# Designing a minibinder for a SnoaL-like protein

The target is a SnoaL-like domain-containing protein from Sphingomonadaceae.

Target sequence: MSQKASFPMNEIDKLLIERECHKLMVDYNIYNDSLDIDAFLSLWTDDCVFSRVVPEPVFQVSGHDGLRAAMNQIIVGSDRLRRHLLVNPKITVRDTDSAEGFCIGLAIYGPAGDRSLPVAMGGVELVGEYRDHYRRTDKGWKIARRELTRVIDLDAP

Starting binder sequence: MLKVKKADATKIEPGSEGDKHELIIDFKIIRIDDDGEEVEDLLEALIEWDDDGNTRYTATLENGEEVKEGTEEVVKELLRSIDF

Here is the predicted structure of the unmutated complex.
Amino acid sequence: MSQKASFPMNEIDKLLIERECHKLMVDYNIYNDSLDIDAFLSLWTDDCVFSRVVPEPVFQVSGHDGLRAAMNQIIVGSDRLRRHLLVNPKITVRDTDSAEGFCIGLAIYGPAGDRSLPVAMGGVELVGEYRDHYRRTDKGWKIARRELTRVIDLDAP
Amino acid sequence: MLKVKKADATKIEPGSEGDKHELIIDFKIIRIDDDGEEVEDLLEALIEWDDDGNTRYTATLENGEEVKEGTEEVVKELLRSIDF
């Protein structure tokens, strides 16, 4: 029996892909919130793109070097402590090597101070929708593209 | 002192030379002028740091004028508008 998947893909393989891509969504928030930049970067393909597509104009960060610089200066240096909640995850498997994701992200924050816990409640910073493309690589499933739509901005002036 | 009502990042460019590092982030902003009016502008934030953590902030408006008072505070406020 061929090792290559024929069309359609068997259901066990589809479930395994869904599990791997769901872990990417979970770990994205965990590493983003824990400020583990190396672990965060390990989730992405080499040619990755993060985009905030709403509001316009589109803001885009490309590649590991771009993401590392952005995370270090924007997130690690931030005076805010954040927690991102993964809500309503949905994975759509396209083939043996590609999948798409959708989820809602809810970002809650407080002032970081010296980062001693607990911190005071600041508020809900963002309700966003994420639309992802995942790709199988020789190092496992990775995020190739993530697009953020800012649906509700609770930190508006 | 520059008052910013709204900011949206539009571009980010990292750079390094030896132990000196920089990040350039462009923003589309709405600022409040001295008459209290909303004015659309562009702002370029430059963040420079070395391996010892010495950090410098520069913010330049579209007309080339640098923000002179409270620059670090302004840049950090603008960075809050960026989420991943």
């Amino acid at each position: 029996m061929s090792q290559k998947a024929s069309f359609p893909m068997n259901e066990i393989d589809k479930l395994l892909i869904e599990r791997e891509c769901h872990k990417l969504m979970v770990d994205y928030n965990i590493y983003n919130d824990s400020l583990d930049i190396d672990a965060f970067l390990s989730l992405w393909t080499d040619d990755c793109v993060f985009s905030r597509v709403v509001p316009e104009p589109v803001f885009q960060v490309s590649g590991h070097d771009g993401l590392r610089a952005a995370m270090n200066q924007i997130i690690v240096g931030s005076d805010r402590l954040r927690r991102h909640l993964l809500v309503n995850p949905k994975i759509t498997v396209r083939d043996t090597d590609s999948a798409e994701g959708f989820c809602i992200g809810l970002a809650i924050y407080g002032p970081a101070g010296d980062r001693s816990l607990p911190v005071a409640m600041g508020g809900v910073e963002l309700v966003g929708e994420y639309r992802d493309h995942y790709r199988r690589t020789d190092k496992g499933w990775k995020i190739a593209r993530r697009e953020l739509t800012r649906v509700i901005d609770l930190d508006a002036p | 002192m520059l008052k910013v009502k709204k900011a949206d990042a539009t571009k980010i460019e990292p750079g390094s030379e030896g132990d000196k590092h920089e990040l350039i982030i462009d923003f589309k902003i709405i600022r409040i002028d001295d008459d209290g009016e909303e004015v659309e502008d562009l702002l370029e934030a430059l963040i420079e740091w070395d391996d010892d953590g010495n950090t410098r902030y520069t913010a330049t408006l579209e007309n080339g004028e640098e923000v002179k008072e409270g620059t670090e505070e302004v840049v950090k406020e603008l960075l809050r508008s960026i989420d991943f």

All structures and outcomes here are computed predictions about the binding interface, not measurements.

## The binder's strands and C-terminal tail

Q: Is a design with I to W at position 25 and I to M at position 82 predicted to strengthen or weaken binding?

A: To weaken it greatly. The binder's I25, in strand 2, touches target I74, whereas W25 lies against F59, V61 and A70. In the tail, M82 keeps isoleucine's contacts with target F59 and I74 and adds A70 and Q73. The binder shifts: strand 1 gains backbone bonds to target V58 but loses its hold on R52, F59 and P57. The extra bulk may displace it.

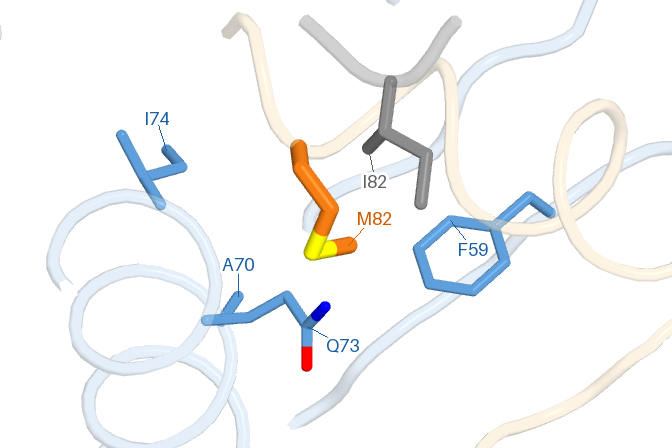
I to M at position 82, old side chain gray and new orange, with target F59, A70, Q73 and I74 in blue. These views use one predicted model apiece and draw its polar contacts as dashes; the text goes by what most predictions agree on, which may be fewer bonds.

Q: With D to F at position 8 and W to I at position 49, is the binder expected to hold on as well as before?

A: No, far less well. In strand 1, D8 only grazes target R52 and P55, while F8 rests on P157. In strand 3, I49 still meets target Q73, though with less surface to offer than tryptophan. The tail also loses contact with target L126 and some with I74. Either change could be responsible.

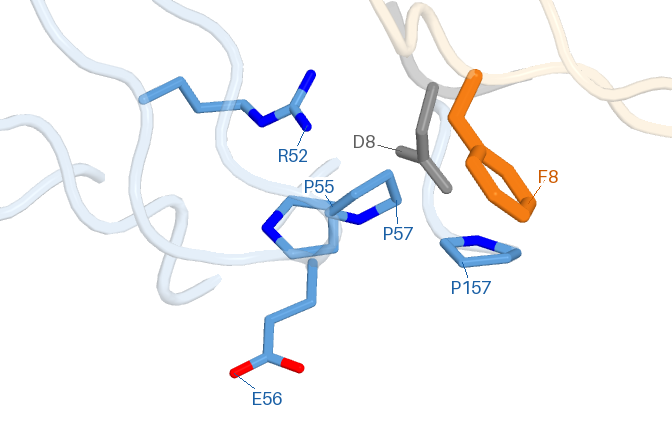
D to F at position 8, with target R52, P55, E56, P57 and P157.

Q: If the binder carried L to Q at position 23 and I to A at position 82, would predicted binding get stronger?

A: No, it would weaken sharply, leaving no reliable bound structure. The binder's L23, in strand 2, lies against target A69 and Q73, and its I82 against F59 and I74. Making one polar and shortening the other probably removes useful hydrophobic packing.

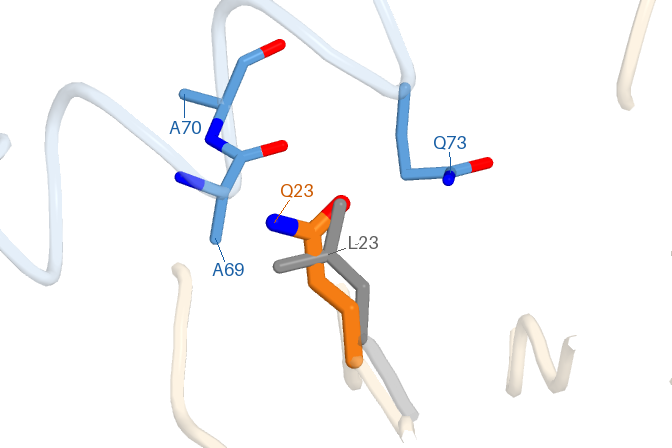
L to Q at position 23, laid onto the earlier design's pose, with target A69, A70 and Q73.

Q: Is F to L at position 84 predicted to be affinity-enhancing, affinity-reducing or affinity-neutral?

A: Affinity-neutral, so the starting design remains the running best. The binder's last residue, F84, sits among target F50, V61, A70, M71, I74 and I75, its backbone hydrogen-bonded to Y28 and Y130. As the binder shifts, L84 keeps both bonds and F50, A70 and M71, trading the rest for F40. An aromatic ring seems dispensable in this pocket.

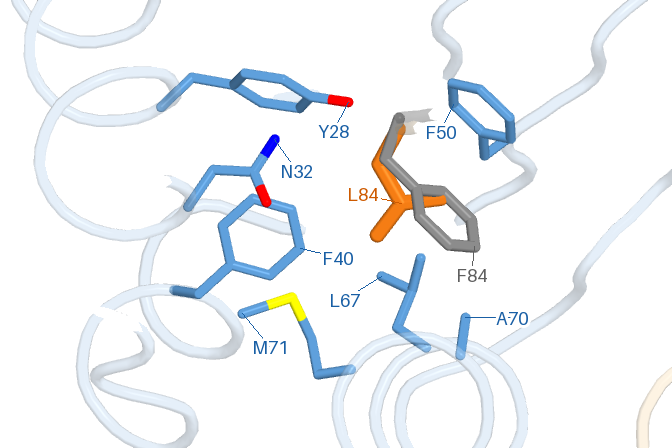
F to L at position 84, with target Y28, N32, F40, F50, L67, A70 and M71.

## The helix and the sheet

Q: Should we expect L to W at position 79 to strengthen or weaken binding?

A: To weaken it greatly, with no dependable placement of the binder. L79, on the binder's helix, nestles against target I74. Tryptophan is also hydrophobic, but its broad, rigid ring probably does not fit there.

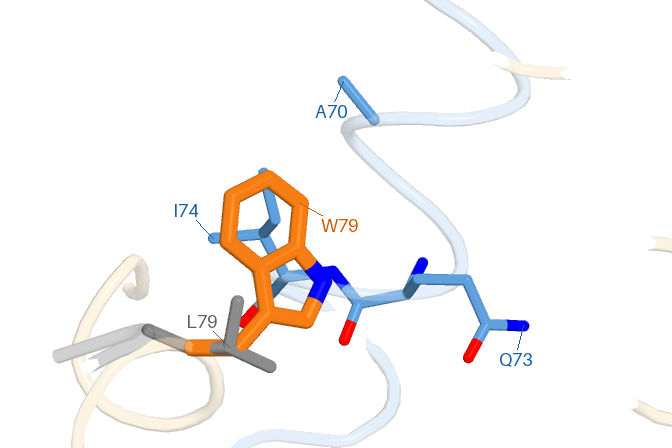
L to W at position 79, laid onto the earlier design's pose, with target A70, Q73 and I74.

Q: With A to V at position 9 and P to V at position 14, does the modelled binder hold on as well?

A: No, far less well, and its position becomes uncertain. In strand 1, A9 touches target F59 and hydrogen-bonds through its backbone to R52, while P14 touches target A69. Valine may crowd the first site or loosen a backbone that proline constrains at the second.

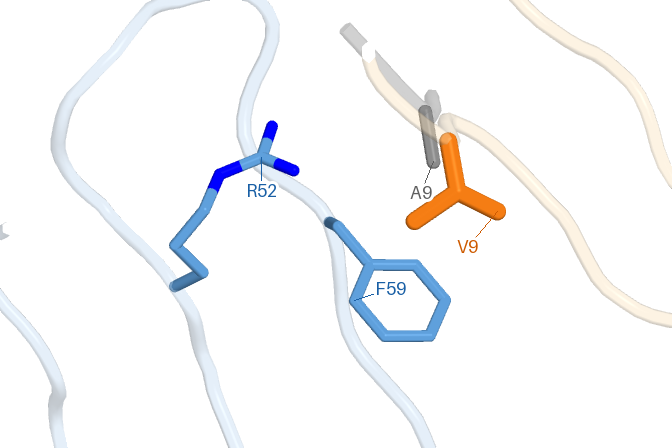
A to V at position 9, with target R52 and F59.

Q: If the binder carried only A to K at position 9, would predicted binding get stronger?

A: No, it would be far weaker, without a trustworthy complex. This isolates position 9. Lysine puts a long, positively charged chain where alanine sits close to target F59 and R52. Crowding could explain both this and the valine result, with repulsion from R52 perhaps adding to it here.

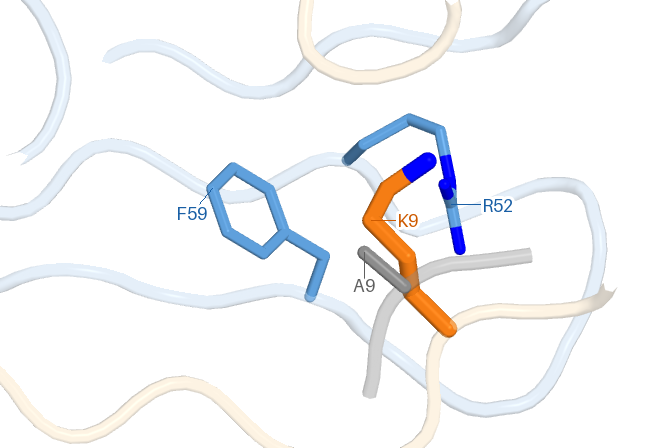
A to K at position 9, with target R52 and F59.

Q: How would you categorise the predicted effect on affinity of W to I at position 49 alone?

A: Strongly affinity-reducing, with no well-defined binding position. This change can therefore do harm without F8. Tryptophan's flat face probably covers target Q73 in a way isoleucine cannot. The contacts do not explain why the earlier pair retains a defined position.

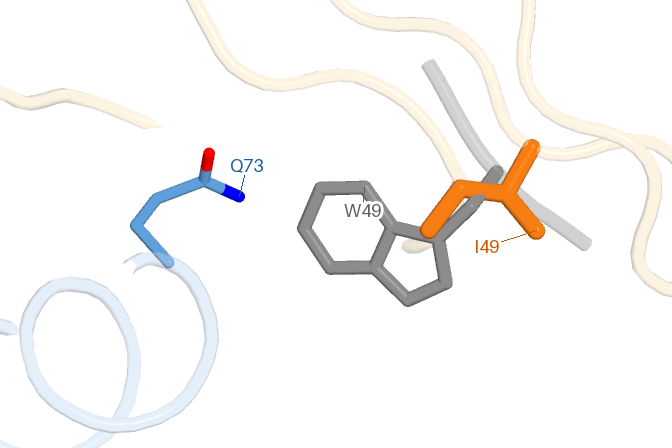
W to I at position 49, with target Q73.

Q: Are S to Y at position 81 and I to W at position 82 together predicted to strengthen or weaken binding?

A: To weaken it greatly, and no convincing complex emerges. At the end of the helix, the binder's S81 bonds through its backbone to target R150, and I82 fits against target F59 and I74. Two large rings may overfill this approach to the pocket.

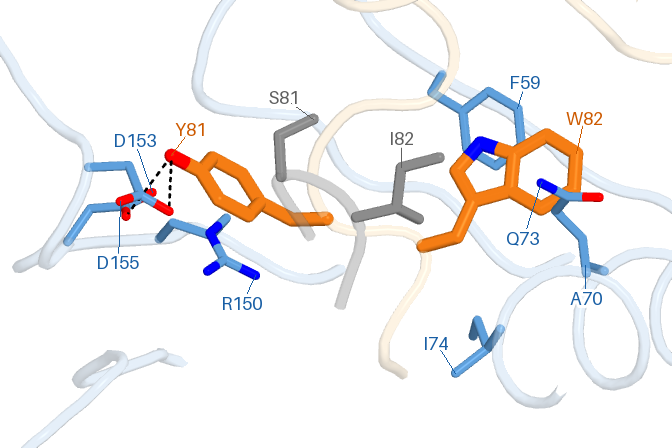
I to W at position 82 and S to Y at position 81, with target F59, A70, Q73, I74, R150, D153 and D155.

## The polar rim and its neighbours

Q: With D to Q at position 8 and K to D at position 11, is the binder expected to hold on as well?

A: Yes, and even better, so this becomes the running best. Where D8 makes only glancing contact, Q8 rests on target P55 and hydrogen-bonds to the backbone of E56. Glutamine is longer and, unlike aspartate, has a side-chain hydrogen-bond donor. Position 11, also in strand 1, just brushes target F59 either way. Elsewhere, binder R80 gains a backbone bond to target R82, and binder D83 settles against target H84. The contacts point toward Q8, but neither change is tested alone.

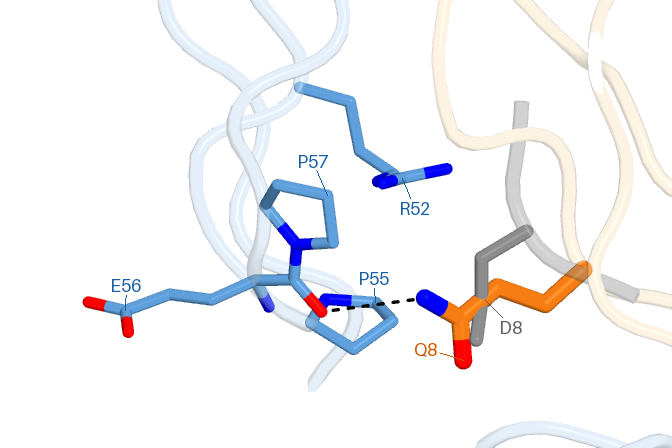
D to Q at position 8, with target R52, P55, E56 and P57.

Q: If this running best carried W to I at position 49 and K to H at position 76, would predicted binding get stronger?

A: No, it would fall steeply, with no reliable placement. The binder's W49 now covers target A69 as well as Q73, while K76, on the helix, scarcely reaches target G77. Given its earlier solo result, losing tryptophan is the likelier cause.

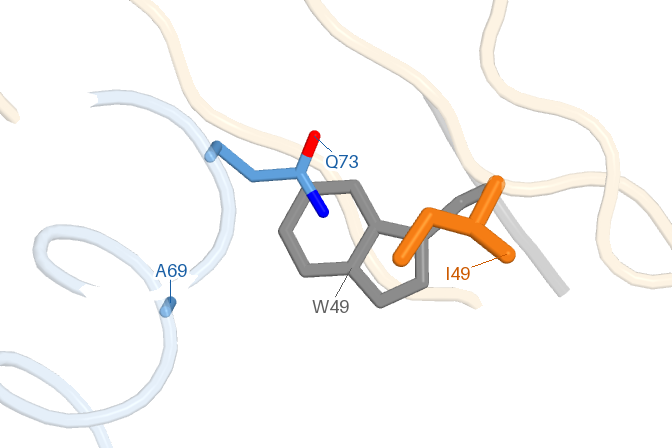
W to I at position 49, laid onto the earlier design's pose, with target A69 and Q73.

Q: Does T to N at position 55 count as enhancing, reducing or neutral for predicted affinity?

A: Neutral, and it is not carried forward. In strand 4, the binder's T55 hardly touches target Q73, whereas N55 hydrogen-bonds to it. That bond may merely replace one with water.

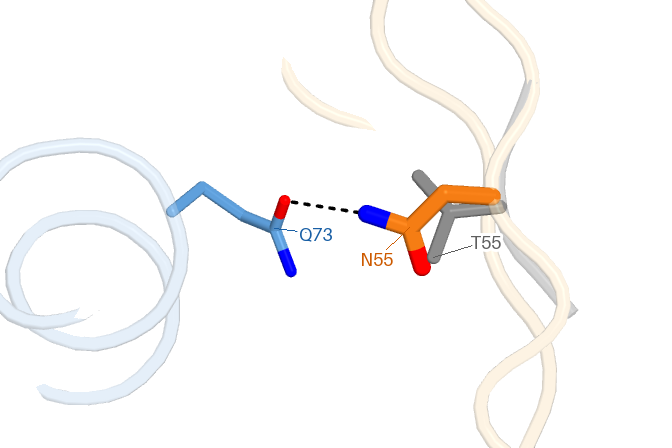
T to N at position 55, with target Q73.

Q: Is R to N at position 80 predicted to strengthen or weaken binding?

A: To strengthen it, giving a new running best that also keeps Q8 and D11. The arginine on the binder's helix forms a salt bridge with target D79 but lies near the target's own positively charged R80. N80 hydrogen-bonds to target S78 and D79, while retaining the packing against R80 and the backbone bond to R82. Relief from repulsion, together with these hydrogen bonds, plausibly outweighs the lost salt bridge.

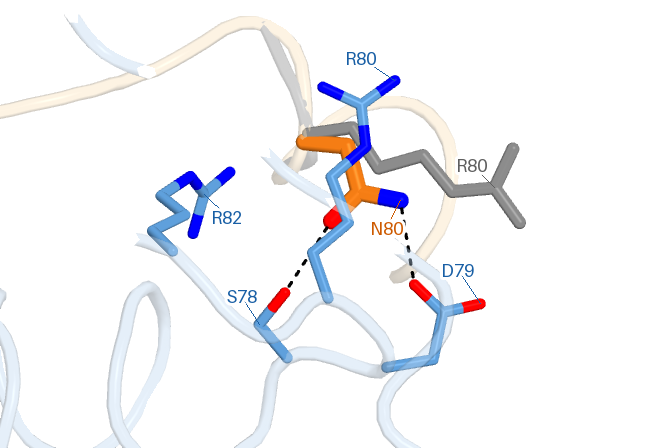
R to N at position 80, with target S78, D79, R80 and R82.

## The sheet and the pocket entrance

Q: After I to N at position 47, does the modelled binder hold on as well as before?

A: No, far less well, and it cannot be placed with confidence. The binder's I47, beside W49 in strand 3, presses against target Q73. Asparagine probably sacrifices that nonpolar packing, and it is also less suited to a strand.

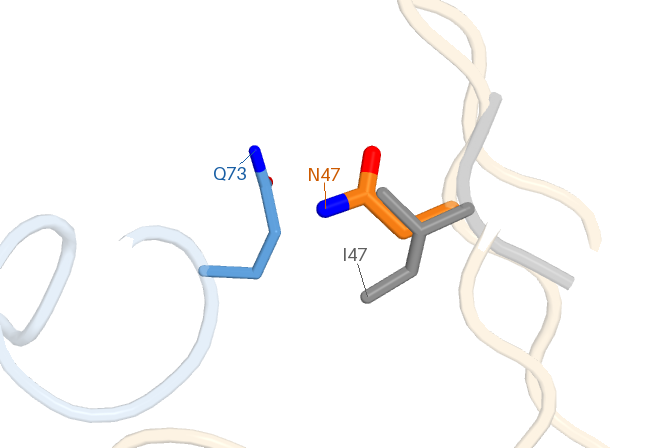
I to N at position 47, laid onto the earlier design's pose, with target Q73.

Q: If the binder carried I to E at position 32, would predicted binding get stronger?

A: No, it would stay about the same, and the change is left behind. Neither residue at this strand 2 position makes lasting contact with the target, which probably explains why the new charge matters little.

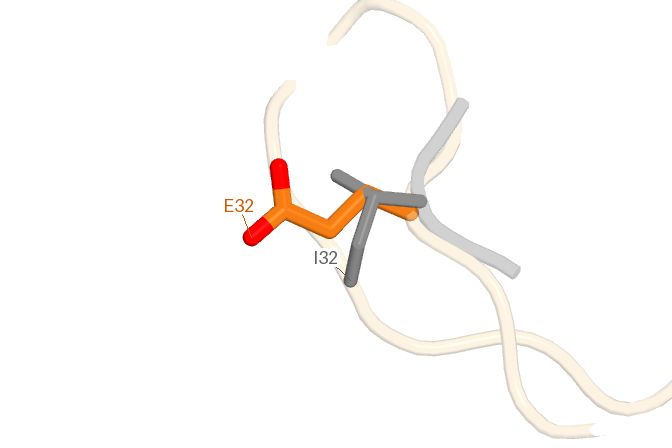
I to E at position 32, with no target residue close enough to draw.

Q: How would you categorise the predicted effect on affinity of D to H at position 83 with F to M at position 84?

A: Affinity-reducing. The binder's D83 hydrogen-bonds to target H84 and touches L126, though it lies near the like-charged E125. H83 keeps L126 but bonds to E125 in place of H84. M84 retains only F50 and A70 of the pocket's packing partners and loses the bond to Y130. Binder L79 also leaves target I74, although S81 regains its bond to R150. A looser pocket fit may contribute, but the changes cannot be separated.

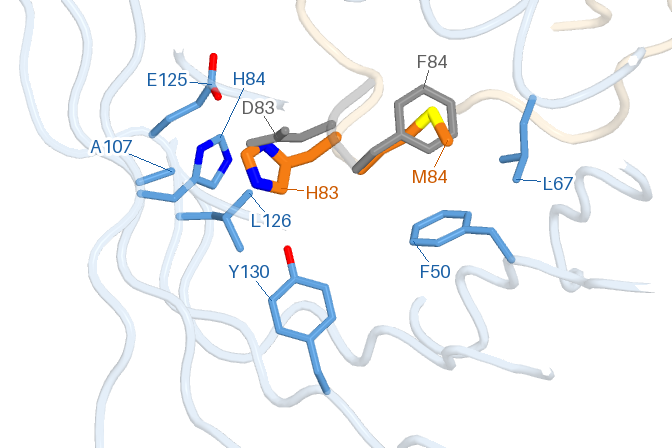
F to M at position 84 and D to H at position 83, with target F50, L67, H84, A107, E125, L126 and Y130.

Q: Are D to L at position 11 and D to E at position 83 expected to strengthen or weaken binding?

A: To weaken it greatly. Binder position 11 still only skims target F59. The longer E83 keeps target L126, reaches L148 and forms a salt bridge with R150, but abandons H84, while binder F84 loses its backbone bond to target Y28. The tail may be pulled out of place, though L11 could also contribute.

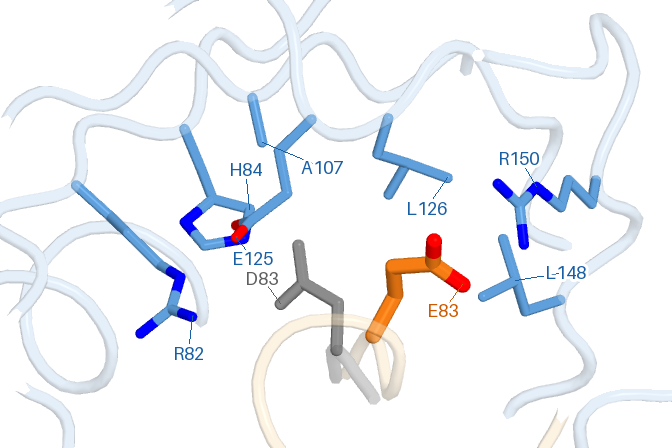
D to E at position 83, with target R82, H84, A107, E125, L126, L148 and R150.

Q: With A to L at position 9 and S to T at position 81, is the binder predicted to hold on as well?

A: No, far less well, with no credible bound arrangement. The binder's S81 now lies only loosely near target R150 and D155, whereas A9 still meets F59 and R52. Leucine may crowd that site, as valine and lysine seem to, but threonine's share is unknown.

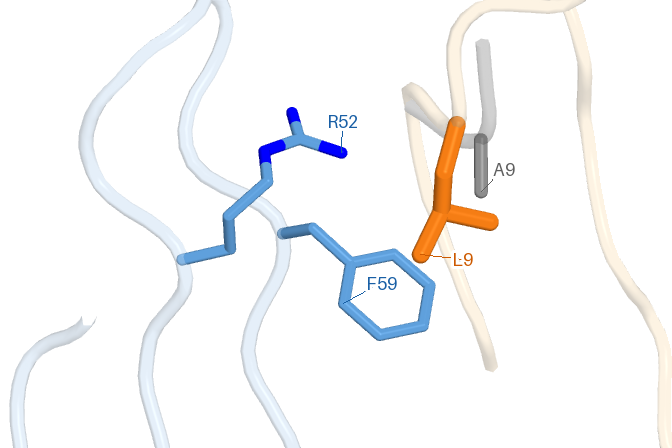
A to L at position 9, laid onto the earlier design's pose, with target R52 and F59.

## The whole interface

The best design carries D to Q at position 8, K to D at position 11 and R to N at position 80. It is predicted to bind far better than the starting design, with a confidently modelled interface.

Final binder sequence: MLKVKKAQATDIEPGSEGDKHELIIDFKIIRIDDDGEEVEDLLEALIEWDDDGNTRYTATLENGEEVKEGTEEVVKELLNSIDF

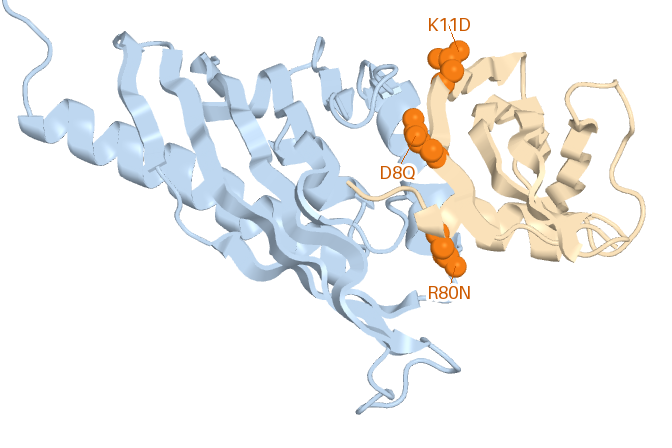
The final complex, target pale blue and binder pale orange, with side chains that differ from the start as orange spheres.

The predictions favor a hydrophobic residue at binder position 84, phenylalanine or leucine, in the pocket around target F50, A70 and M71, with backbone bonds to Y28 and Y130. They favor keeping binder L23, I47 and W49 against target Q73, and medium-sized nonpolar side chains at 25, 79 and 82 against target I74. Binder position 9 appears to need a small residue, and D83 is best left bonded to target H84, although the evidence for 23, 25, 82 and 83 comes only from paired changes.

At the rim, the predictions favor neutral hydrogen-bonding side chains: asparagine at binder position 80 and, less certainly, glutamine at 8, which arrives together with D11. They argue against added bulk at binder positions 9 and 79, smaller or polar replacements at 47 and 49, and a positive charge beside target R80. A new hydrogen bond or salt bridge does not by itself guarantee better predicted binding.